# Side-chain swaps in a minibinder against an SMI1/KNR4 family protein

The starting design is a 74-residue minibinder with three helices and no reliably predicted way of sitting on its target, an SMI1/KNR4 family protein from Bacteroidota. All structures and binding effects here are predictions, not experimental findings.

Target sequence: MLKLKELREKWVIENTLYGSAADPEYLRSFQKENNVIIPEDLMTYFKSLNGTGGECTNELYEFYSIDRIVKVKDEFKNKKGIPDYKGLLAINEISKLYVFANFTFDLFVYAIKLYPDFSDENEVYILCGEKYQKIANSFSEFVELYLNDAKELYFPTRE

Starting binder: MDSYEKLLEEFRDFFDEAFEEYEENKEDFKDLYFEIEEEFRAFLEEIPEWNDGDDPEFKKELKREFKEAIEEFR

Folding the sequences together gives this model.
Amino acid sequence: MLKLKELREKWVIENTLYGSAADPEYLRSFQKENNVIIPEDLMTYFKSLNGTGGECTNELYEFYSIDRIVKVKDEFKNKKGIPDYKGLLAINEISKLYVFANFTFDLFVYAIKLYPDFSDENEVYILCGEKYQKIANSFSEFVELYLNDAKELYFPTRE
Amino acid sequence: MDSYEKLLEEFRDFFDEAFEEYEENKEDFKDLYFEIEEEFRAFLEEIPEWNDGDDPEFKKELKREFKEAIEEFR
Repeated sequence: MLKLKELREKWVIENTLYGSAADPEYLRSFQKENNVIIPEDLMTYFKSLNGTGGECTNELYEFYSIDRIVKVKDEFKNKKGIPDYKGLLAINEISKLYVFANFTFDLFVYAIKLYPDFSDENEVYILCGEKYQKIANSFSEFVELYLNDAKELYFPTRE
Repeated sequence: MDSYEKLLEEFRDFFDEAFEEYEENKEDFKDLYFEIEEEFRAFLEEIPEWNDGDDPEFKKELKREFKEAIEEFR
């Protein structure tokens, strides 16, 4: 179950509640143009909070509004910088992932798999350059990790 | 100089030093980013001690300065 109330409360307390509800027509167009179904939890999030409004949280997370949601391939094919994400673009496992958030200006990127039909799971991955790892099975589960500052949100720097 | 301006200058000085160190050593950008992020988070935590933690415009300004520094580094 999506902890939308808790997410909203966190962003109110941090003074980062800048997003606004997505246009229902834009949500329909997104699904049609990309041939995907937005799961109900993520749909509820877009219809209410819809990201952090172009700002980042105090922990340097930026959550994207629906108008910024694109495939990992499209987000990074023409971007340069560190980390370099271009090595992931040919990997089939990554091909259906859509970027919805980042940590510390793309140090880590969080992306969710969207399907053309109803799915019981929408896997969430953390990406850092050429590294990737599944960390959740839904947006709701990712939000749980985020609210708890869980270890899964980070790639460790040392062993 | 008021408390906010002093803290902003300390952040700028820290970033300039960290950036110079990275340029000289160039071992791992991930370690640099984590070090800078941890220090920036520490700066944000000092704000409540100075001002009850209720100045969102100052925090927003710090975030912008950090973002600009990172984007120029990239």

Each step makes a pair of swaps in the parent, the best binder so far, and compares the variant with it.

## Step 1: Tyr33 to Met, Arg74 to Gln

Predicted binding by the Met33/Gln74 variant resembles that of the parent. Helix 2 trades an aromatic ring for a flexible chain, and the binder's last residue loses its charge. Neither design docks convincingly, and the parent stays.

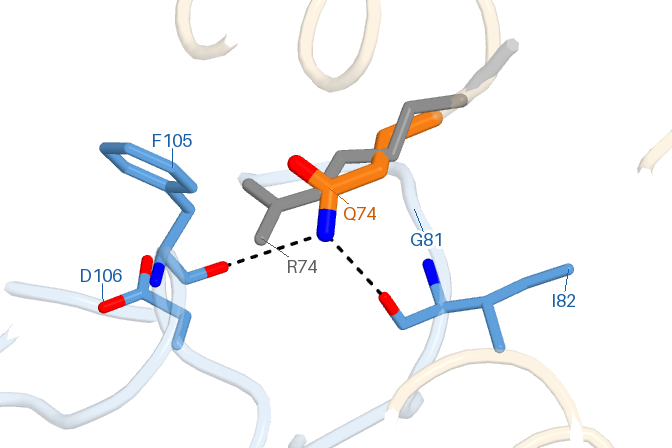
Arg74 to Gln, with the old side chain gray, the new one orange, and target residues Gly81, Ile82, Phe105 and Asp106 blue. Throughout, dashed lines are the polar contacts of just the one model drawn; the text goes by what most predictions agree on, which may be fewer bonds.

## Step 2: Pro56 to His, Arg74 to Phe

Judged against the parent, the His56/Phe74 variant's predicted hold on the target is looser. Helix 3 gives up a rigid proline and the C-terminal residue turns hydrophobic, but without a dependable pose, contacts cannot explain the decline.

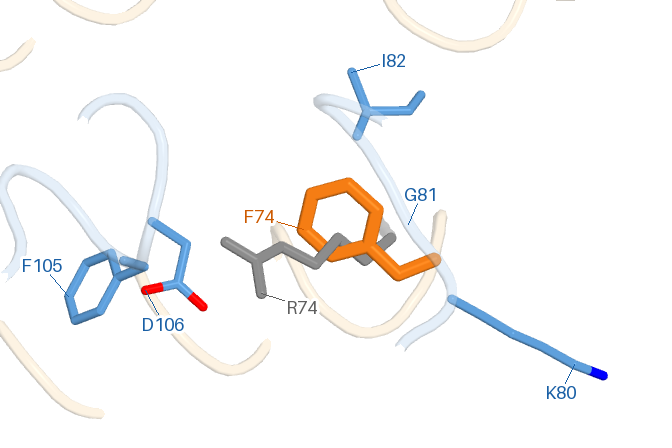
Arg74 to Phe, with target Lys80, Ile82, Phe105 and Asp106.

## Step 3: Pro56 to Arg, Lys60 to Leu

In silico, the Arg56/Leu60 variant's affinity is on par with the parent's. In effect, a positive charge moves about one turn along helix 3. The binder's placement remains uncertain, and neither swap is kept.

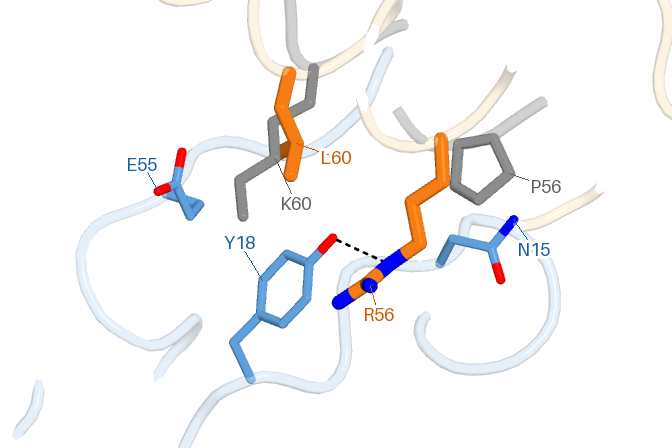
Pro56 to Arg and Lys60 to Leu, with target Asn15, Tyr18 and Glu55.

## Step 4: Tyr33 to Asp, Ile70 to Phe

Modeled here are Tyr33 to Asp and Ile70 to Phe, which together appear to leave binding about the same. Helix 2 gains an acid and helix 3 a ring, with no trustworthy interface on which to judge either.

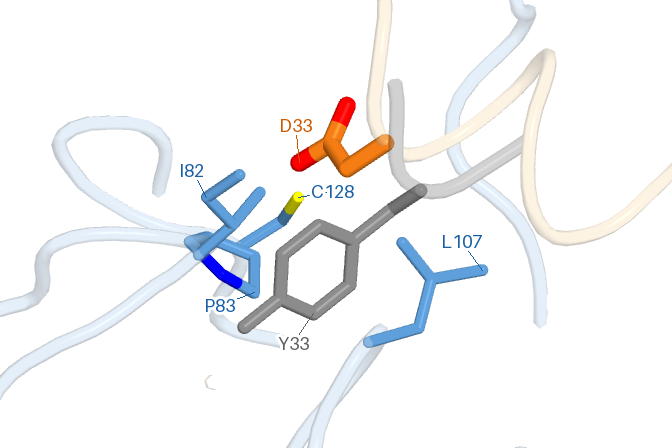
Tyr33 to Asp, with the old binder overlaid on the new pose beside target Ile82, Pro83, Leu107 and Cys128.

## Step 5: Lys63 to Arg, Arg74 to Val

On this prediction, Lys63 to Arg with Arg74 to Val would make binding weaker. The first preserves a charge on helix 3, while the second removes one at the C-terminus. Docking is still unresolved, so the cause is unclear and the starting design remains the parent.

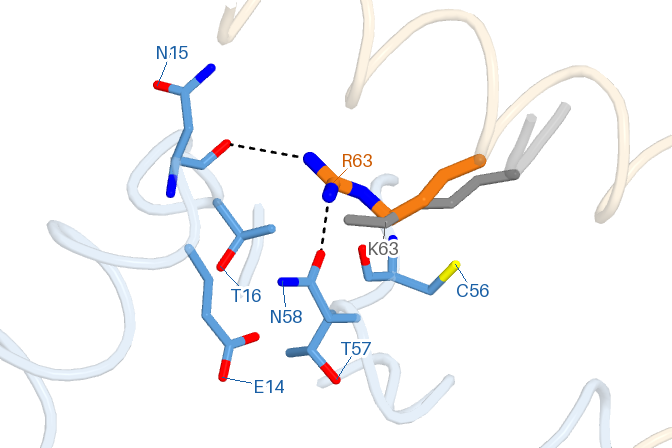
Lys63 to Arg, with target Asn15, Cys56, Thr57 and Asn58.

## Step 6: Tyr33 to Phe, Lys67 to Arg

Predicted binding by the Phe33/Arg67 variant surpasses that of the parent, and a well-defined pose emerges. Phe33 on helix 2 rests against the target's Thr104 and Leu107. Arg67 on helix 3 forms a salt bridge with target Glu62 and lies against target Phe105.

Dropping the hydroxyl may suit a largely nonpolar patch, while arginine's flat, charged tip can serve both an acid and an aromatic neighbor. The swaps share the credit, and this variant becomes the parent.

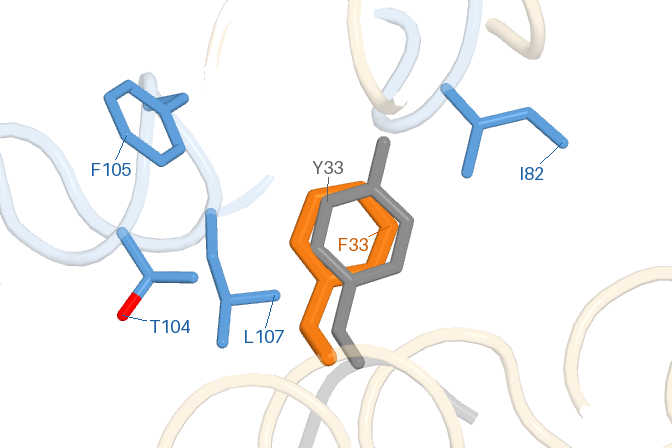
Tyr33 to Phe, with target Ile82, Thr104, Phe105 and Leu107.

## Step 7: Asp28 to Tyr, Glu37 to Met

Judged against the parent, the Tyr28/Met37 variant's modeled hold is looser. In the parent, loop residue Asp28 only grazes target Arg158, while Glu37 on helix 2 leans on target Leu60 and Phe103. Methionine might seem suited to those nonpolar neighbors, yet the variant has no reliable pose, and either swap could be responsible.

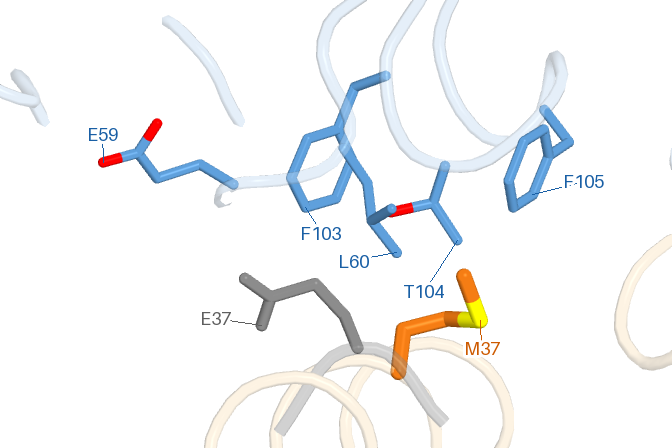
Glu37 to Met, with the variant overlaid on the earlier pose beside target Glu59, Leu60, Phe103 and Thr104.

## Step 8: Tyr22 to His, Phe34 to Gln

In silico, the His22/Gln34 variant's affinity declines relative to the parent's, and its placement becomes uncertain. The parent's Tyr22 on helix 1 just brushes target Ile82, but Phe34 on helix 2 nestles among target Phe103, Phe108, Tyr154 and Thr157. A polar amide in that aromatic setting is the likelier cause.

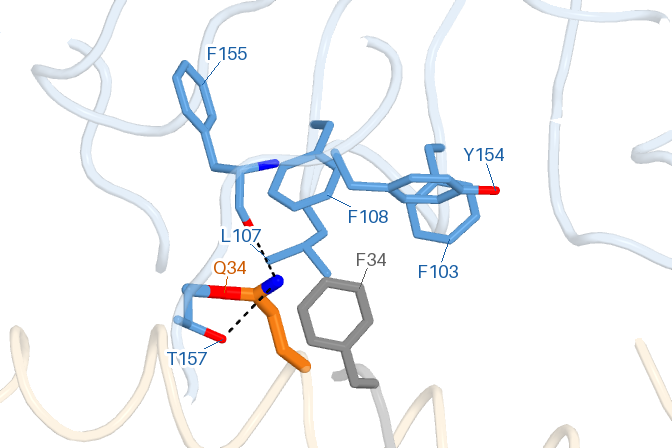
Phe34 to Gln, with target Phe103, Phe108, Tyr154 and Thr157.

## Step 9: Phe66 to Thr, Ile70 to Asn

This model carries Phe66 to Thr and Ile70 to Asn, which appear to impair binding severely. Both original side chains, a turn apart on helix 3, press against target Phe105. Smaller, polar replacements would cover that ring poorly, which may be why the pose is no longer dependable.

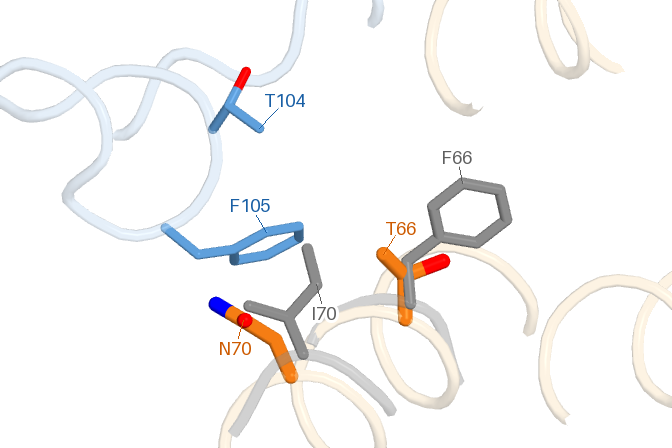
Phe66 to Thr and Ile70 to Asn, with target Thr104 and Phe105.

## Step 10: Glu37 to His, Arg41 to Gln

On this prediction, Glu37 to His with Arg41 to Gln would make binding much stronger. His37 keeps the glutamate's contacts with target Leu60 and Phe103, reaches target Thr104, and hydrogen-bonds to the backbone of target Glu59. Next along this face of helix 2, Arg41 lay against that same Glu59, whereas Gln41 hydrogen-bonds to the backbone of target Asn58.

Both new side chains can satisfy exposed loop backbone without needing a charge, a plausible source of the gain. Elsewhere, binder Phe34 meets target Leu107, binder Lys63 meets target Asn58, and binder Arg64 pairs with target Glu55, although binder Asp54 loses its hydrogen bond to target Asn15. Both swaps carry forward.

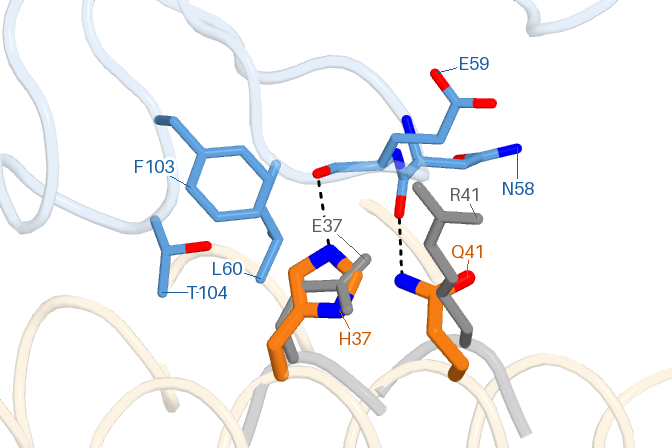
Glu37 to His and Arg41 to Gln, with target Asn58, Glu59, Leu60, Phe103 and Thr104.

## Step 11: Tyr22 to Phe, Lys60 to Arg

Predicted binding by the Phe22/Arg60 variant trails that of the parent. Phe22 still touches target Ile82, and Arg60 preserves the lysine's packing on target Tyr18 and salt bridge to target Glu55. These contacts do not explain the decline, though binder Asp31 does lose a salt bridge to target Arg158.

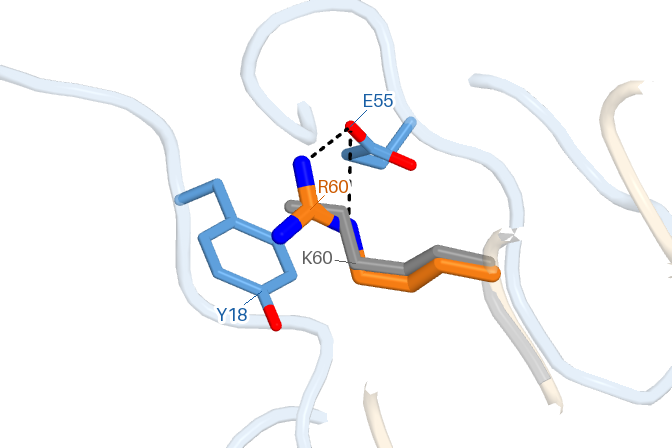
Lys60 to Arg, with target Tyr18 and Glu55.

## Step 12: Tyr22 to Met, Phe33 to Tyr

Judged against the parent, the Met22/Tyr33 variant's computed hold is far looser. Both original rings rest on target Ile82, and neither replacement does. Tyr33 keeps target Leu107, adds target Thr104 and hydrogen-bonds to the backbone of target Phe105.

Binder Lys26 now reaches target Ile82 and binder Arg74 pairs with target Asp106, but binder Phe29, His37 and Lys63 each shed packing. The new polar bonds apparently cannot repay the lost fit.

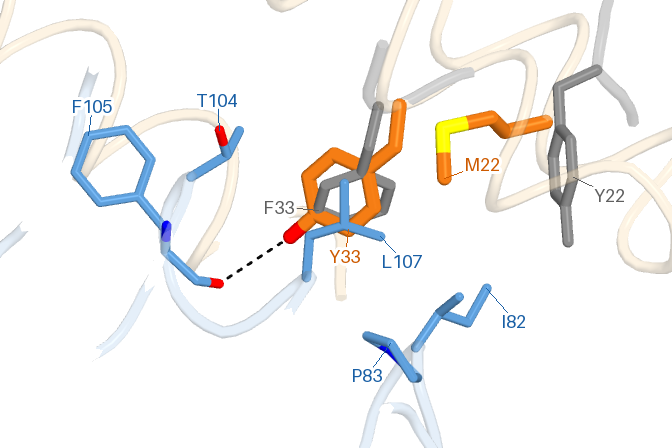
Tyr22 to Met and Phe33 to Tyr, with target Ile82, Thr104, Phe105 and Leu107.

## Step 13: Lys30 to Glu, Arg74 to Met

In silico, the Glu30/Met74 variant's affinity falls far below the parent's. Lys30 on helix 2 lies along target Cys128 and Thr157, close to the like charge of target Lys131. Glutamate removes that repulsion but only skims the surface.

Met74 touches target Ile82 and Asp106, but cannot replace the arginine's hydrogen bonds to the backbone of target Ile82 and Phe105. Binder Arg64 also loses its salt bridge to target Glu55. These losses probably outweigh the better charge match.

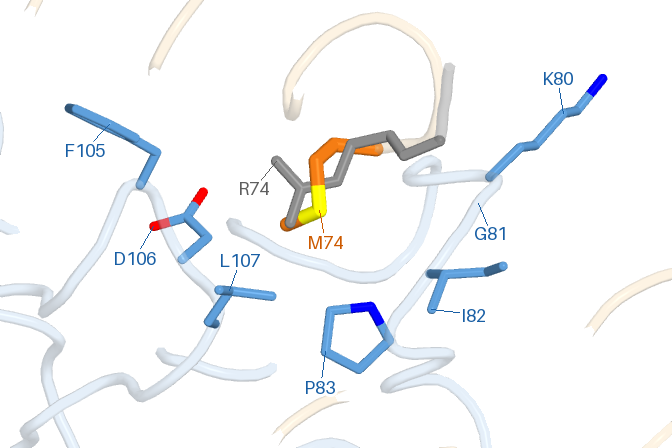
Arg74 to Met, with target Gly81, Ile82, Phe105 and Asp106.

## Step 14: Tyr4 to Phe, Pro56 to Phe

The swaps modeled are Tyr4 to Phe and Pro56 to Phe, and they appear to enhance binding. Position 4 on helix 1 has no lasting target contact in either form. Pro56 touches target Asn15, and the larger Phe56 extends to target Leu17 as well. That added hydrophobic contact is the likelier contributor, though it is not tested alone.

Binder Arg74 also gains a backbone-to-backbone hydrogen bond with target Ile82. This variant is the new parent.

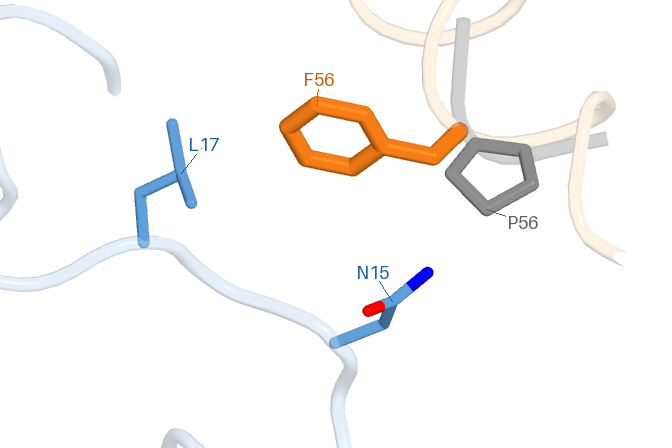
Pro56 to Phe, with target Asn15 and Leu17.

## Step 15: Phe29 to Val, Leu44 to Ile

On this prediction, Phe29 to Val with Leu44 to Ile would make binding weaker. Phe29 on helix 2 spans target Ile82, Pro83, Leu107 and Cys128, while valine reaches only Ile82. Farther along the helix, Ile44 hardly meets target Asn58, on which leucine rested. Other contacts shift, with binder Lys30 and Phe34 both leaving target Thr157. Hydrophobicity without the same reach and shape seems insufficient.

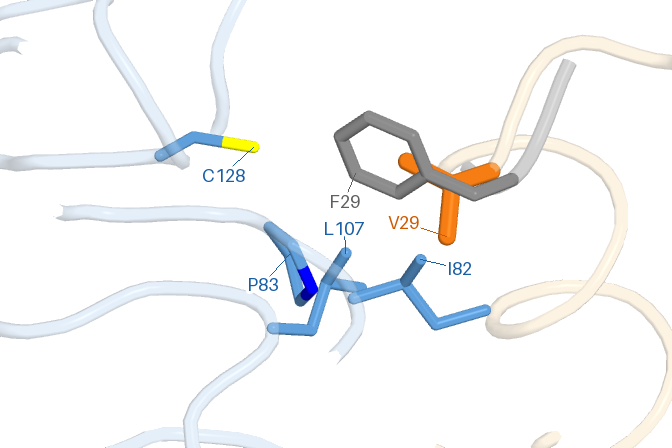
Phe29 to Val, with target Ile82, Pro83, Leu107 and Cys128.

## Step 16: Phe29 to Met, Lys59 to Ala

Predicted binding by the Met29/Ala59 variant lags far behind that of the parent, with no reliable pose. The parent's Lys59 on helix 3 makes only glancing contact with target Asn58, so suspicion falls mainly on position 29. A flexible methionine may fail to fill the patch as the broad ring does.

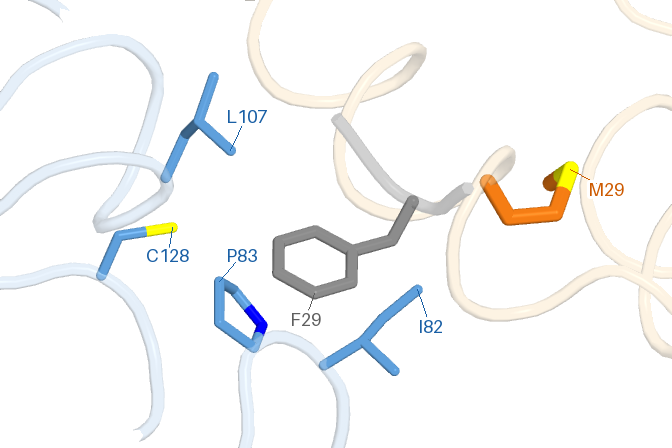
Phe29 to Met, with the variant overlaid on the earlier pose beside target Ile82, Pro83, Leu107 and Cys128.

## Step 17: Phe34 to Met, Leu44 to Phe

Judged against the parent, the Met34/Phe44 variant's predicted hold is much looser. Met34 retains target Leu107 and Phe108 and trades target Thr157 for Phe103. Phe44 sits on target Asn58, as leucine did.

Binder Lys30 slips from target Cys128 and Thr157 to Phe108, and binder Phe56 loses target Leu17, though binder Phe73 gains target Ile82. The pair may disturb the fit across the interface.

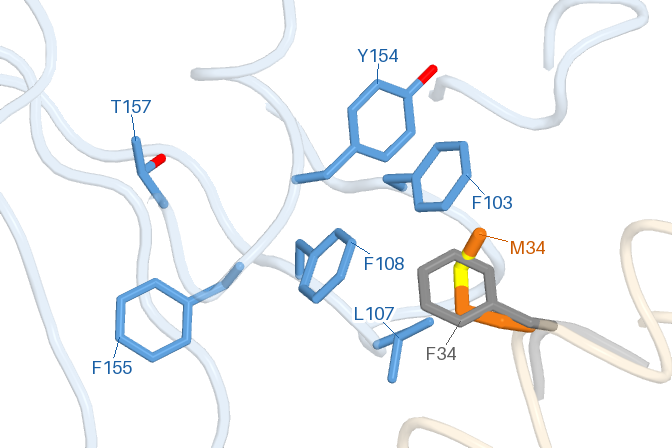
Phe34 to Met, with target Phe103, Leu107, Phe108 and Thr157.

## Step 18: Lys59 to Glu, Lys60 to Phe

In silico, the Glu59/Phe60 variant's affinity drops relative to the parent's. Binder Glu59 turns a marginal contact with target Asn58 into a hydrogen bond. Binder Phe60 still lies against target Glu55, but lacks the charge for the lysine's salt bridge. Binder Arg74 also loses packing and its backbone-to-backbone bond with target Ile82, which binder Phe73 now touches. The new hydrogen bond seems too little compensation.

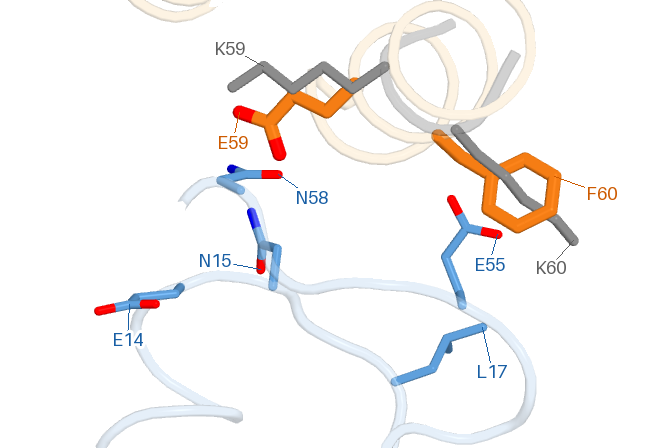
Lys59 to Glu and Lys60 to Phe, with target Asn15, Glu55 and Asn58.

## Step 19: Phe29 to Leu, Lys30 to Phe

Modeled in this case are Phe29 to Leu and Lys30 to Phe, which appear to impair binding sharply. Like valine, Leu29 keeps only target Ile82. Phe30 retains target Cys128 but gives up Thr157, so a ring one position along does not seem to substitute. Binder Phe33, Phe56 and Lys60 also lose packing.

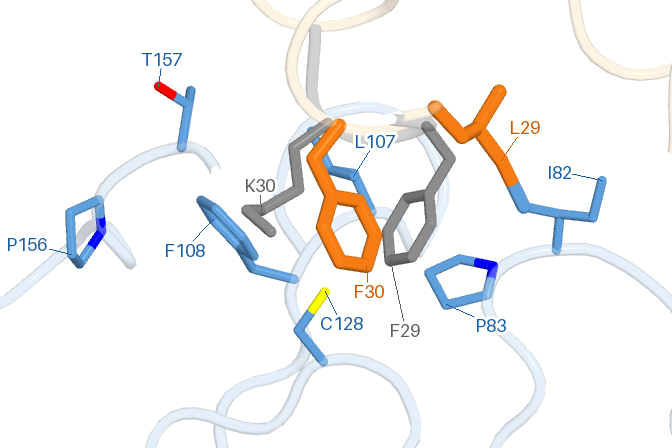
Phe29 to Leu and Lys30 to Phe, with target Ile82, Pro83, Leu107, Cys128 and Thr157.

## The resulting design

The best design overall comes from step 14. It carries Tyr4 to Phe, Tyr33 to Phe, Glu37 to His, Arg41 to Gln, Pro56 to Phe and Lys67 to Arg. Its interface is modeled with confidence, and its predicted binding is far stronger than the starting design's.

Final binder: MDSFEKLLEEFRDFFDEAFEEYEENKEDFKDLFFEIHEEFQAFLEEIPEWNDGDDFEFKKELKREFREAIEEFR

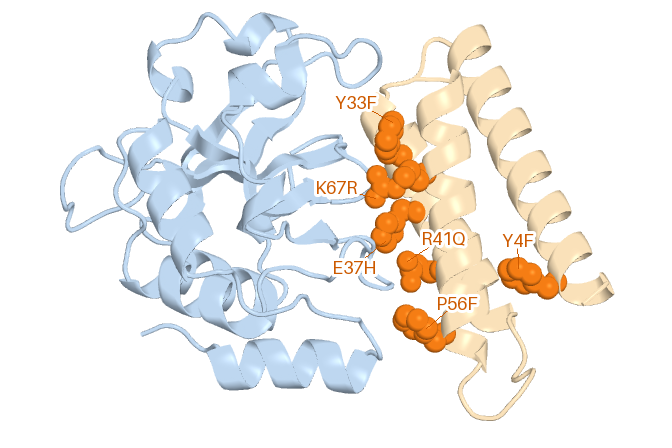
The final complex, with the target pale blue, the binder pale orange, and side chains that differ from the start as orange spheres.

## What this target wants from a binder

The predictions favor an aromatic core with well-placed polar groups around it, although paired swaps leave individual contributions inferred. On helix 2, binder Phe29, Phe33 and Phe34 cover the patch formed by target Ile82, Pro83, Leu107, Phe108 and Cys128, with Phe19 and Tyr22 from helix 1 joining at Ile82. On helix 3, binder Phe66 and Ile70 give target Phe105 hydrophobic cover, and binder Phe56 reaches target Leu17.

The favored polar groups have specific partners. Binder His37 and Gln41 hydrogen-bond to the backbone of target Glu59 and Asn58, and binder Arg74 to that of target Ile82 and Phe105. Positive charges suit the target's acids, with binder Lys60 and Arg64 at Glu55 and binder Arg67 at Glu62.

The predictions argue against replacing the rings at binder positions 29 and 34, even with other hydrophobic side chains, and against small polar residues at 66 and 70. They also discourage giving up binder Tyr22, Lys30, Leu44, Lys60 or Arg74, or accepting a new hydrogen bond at the cost of established packing.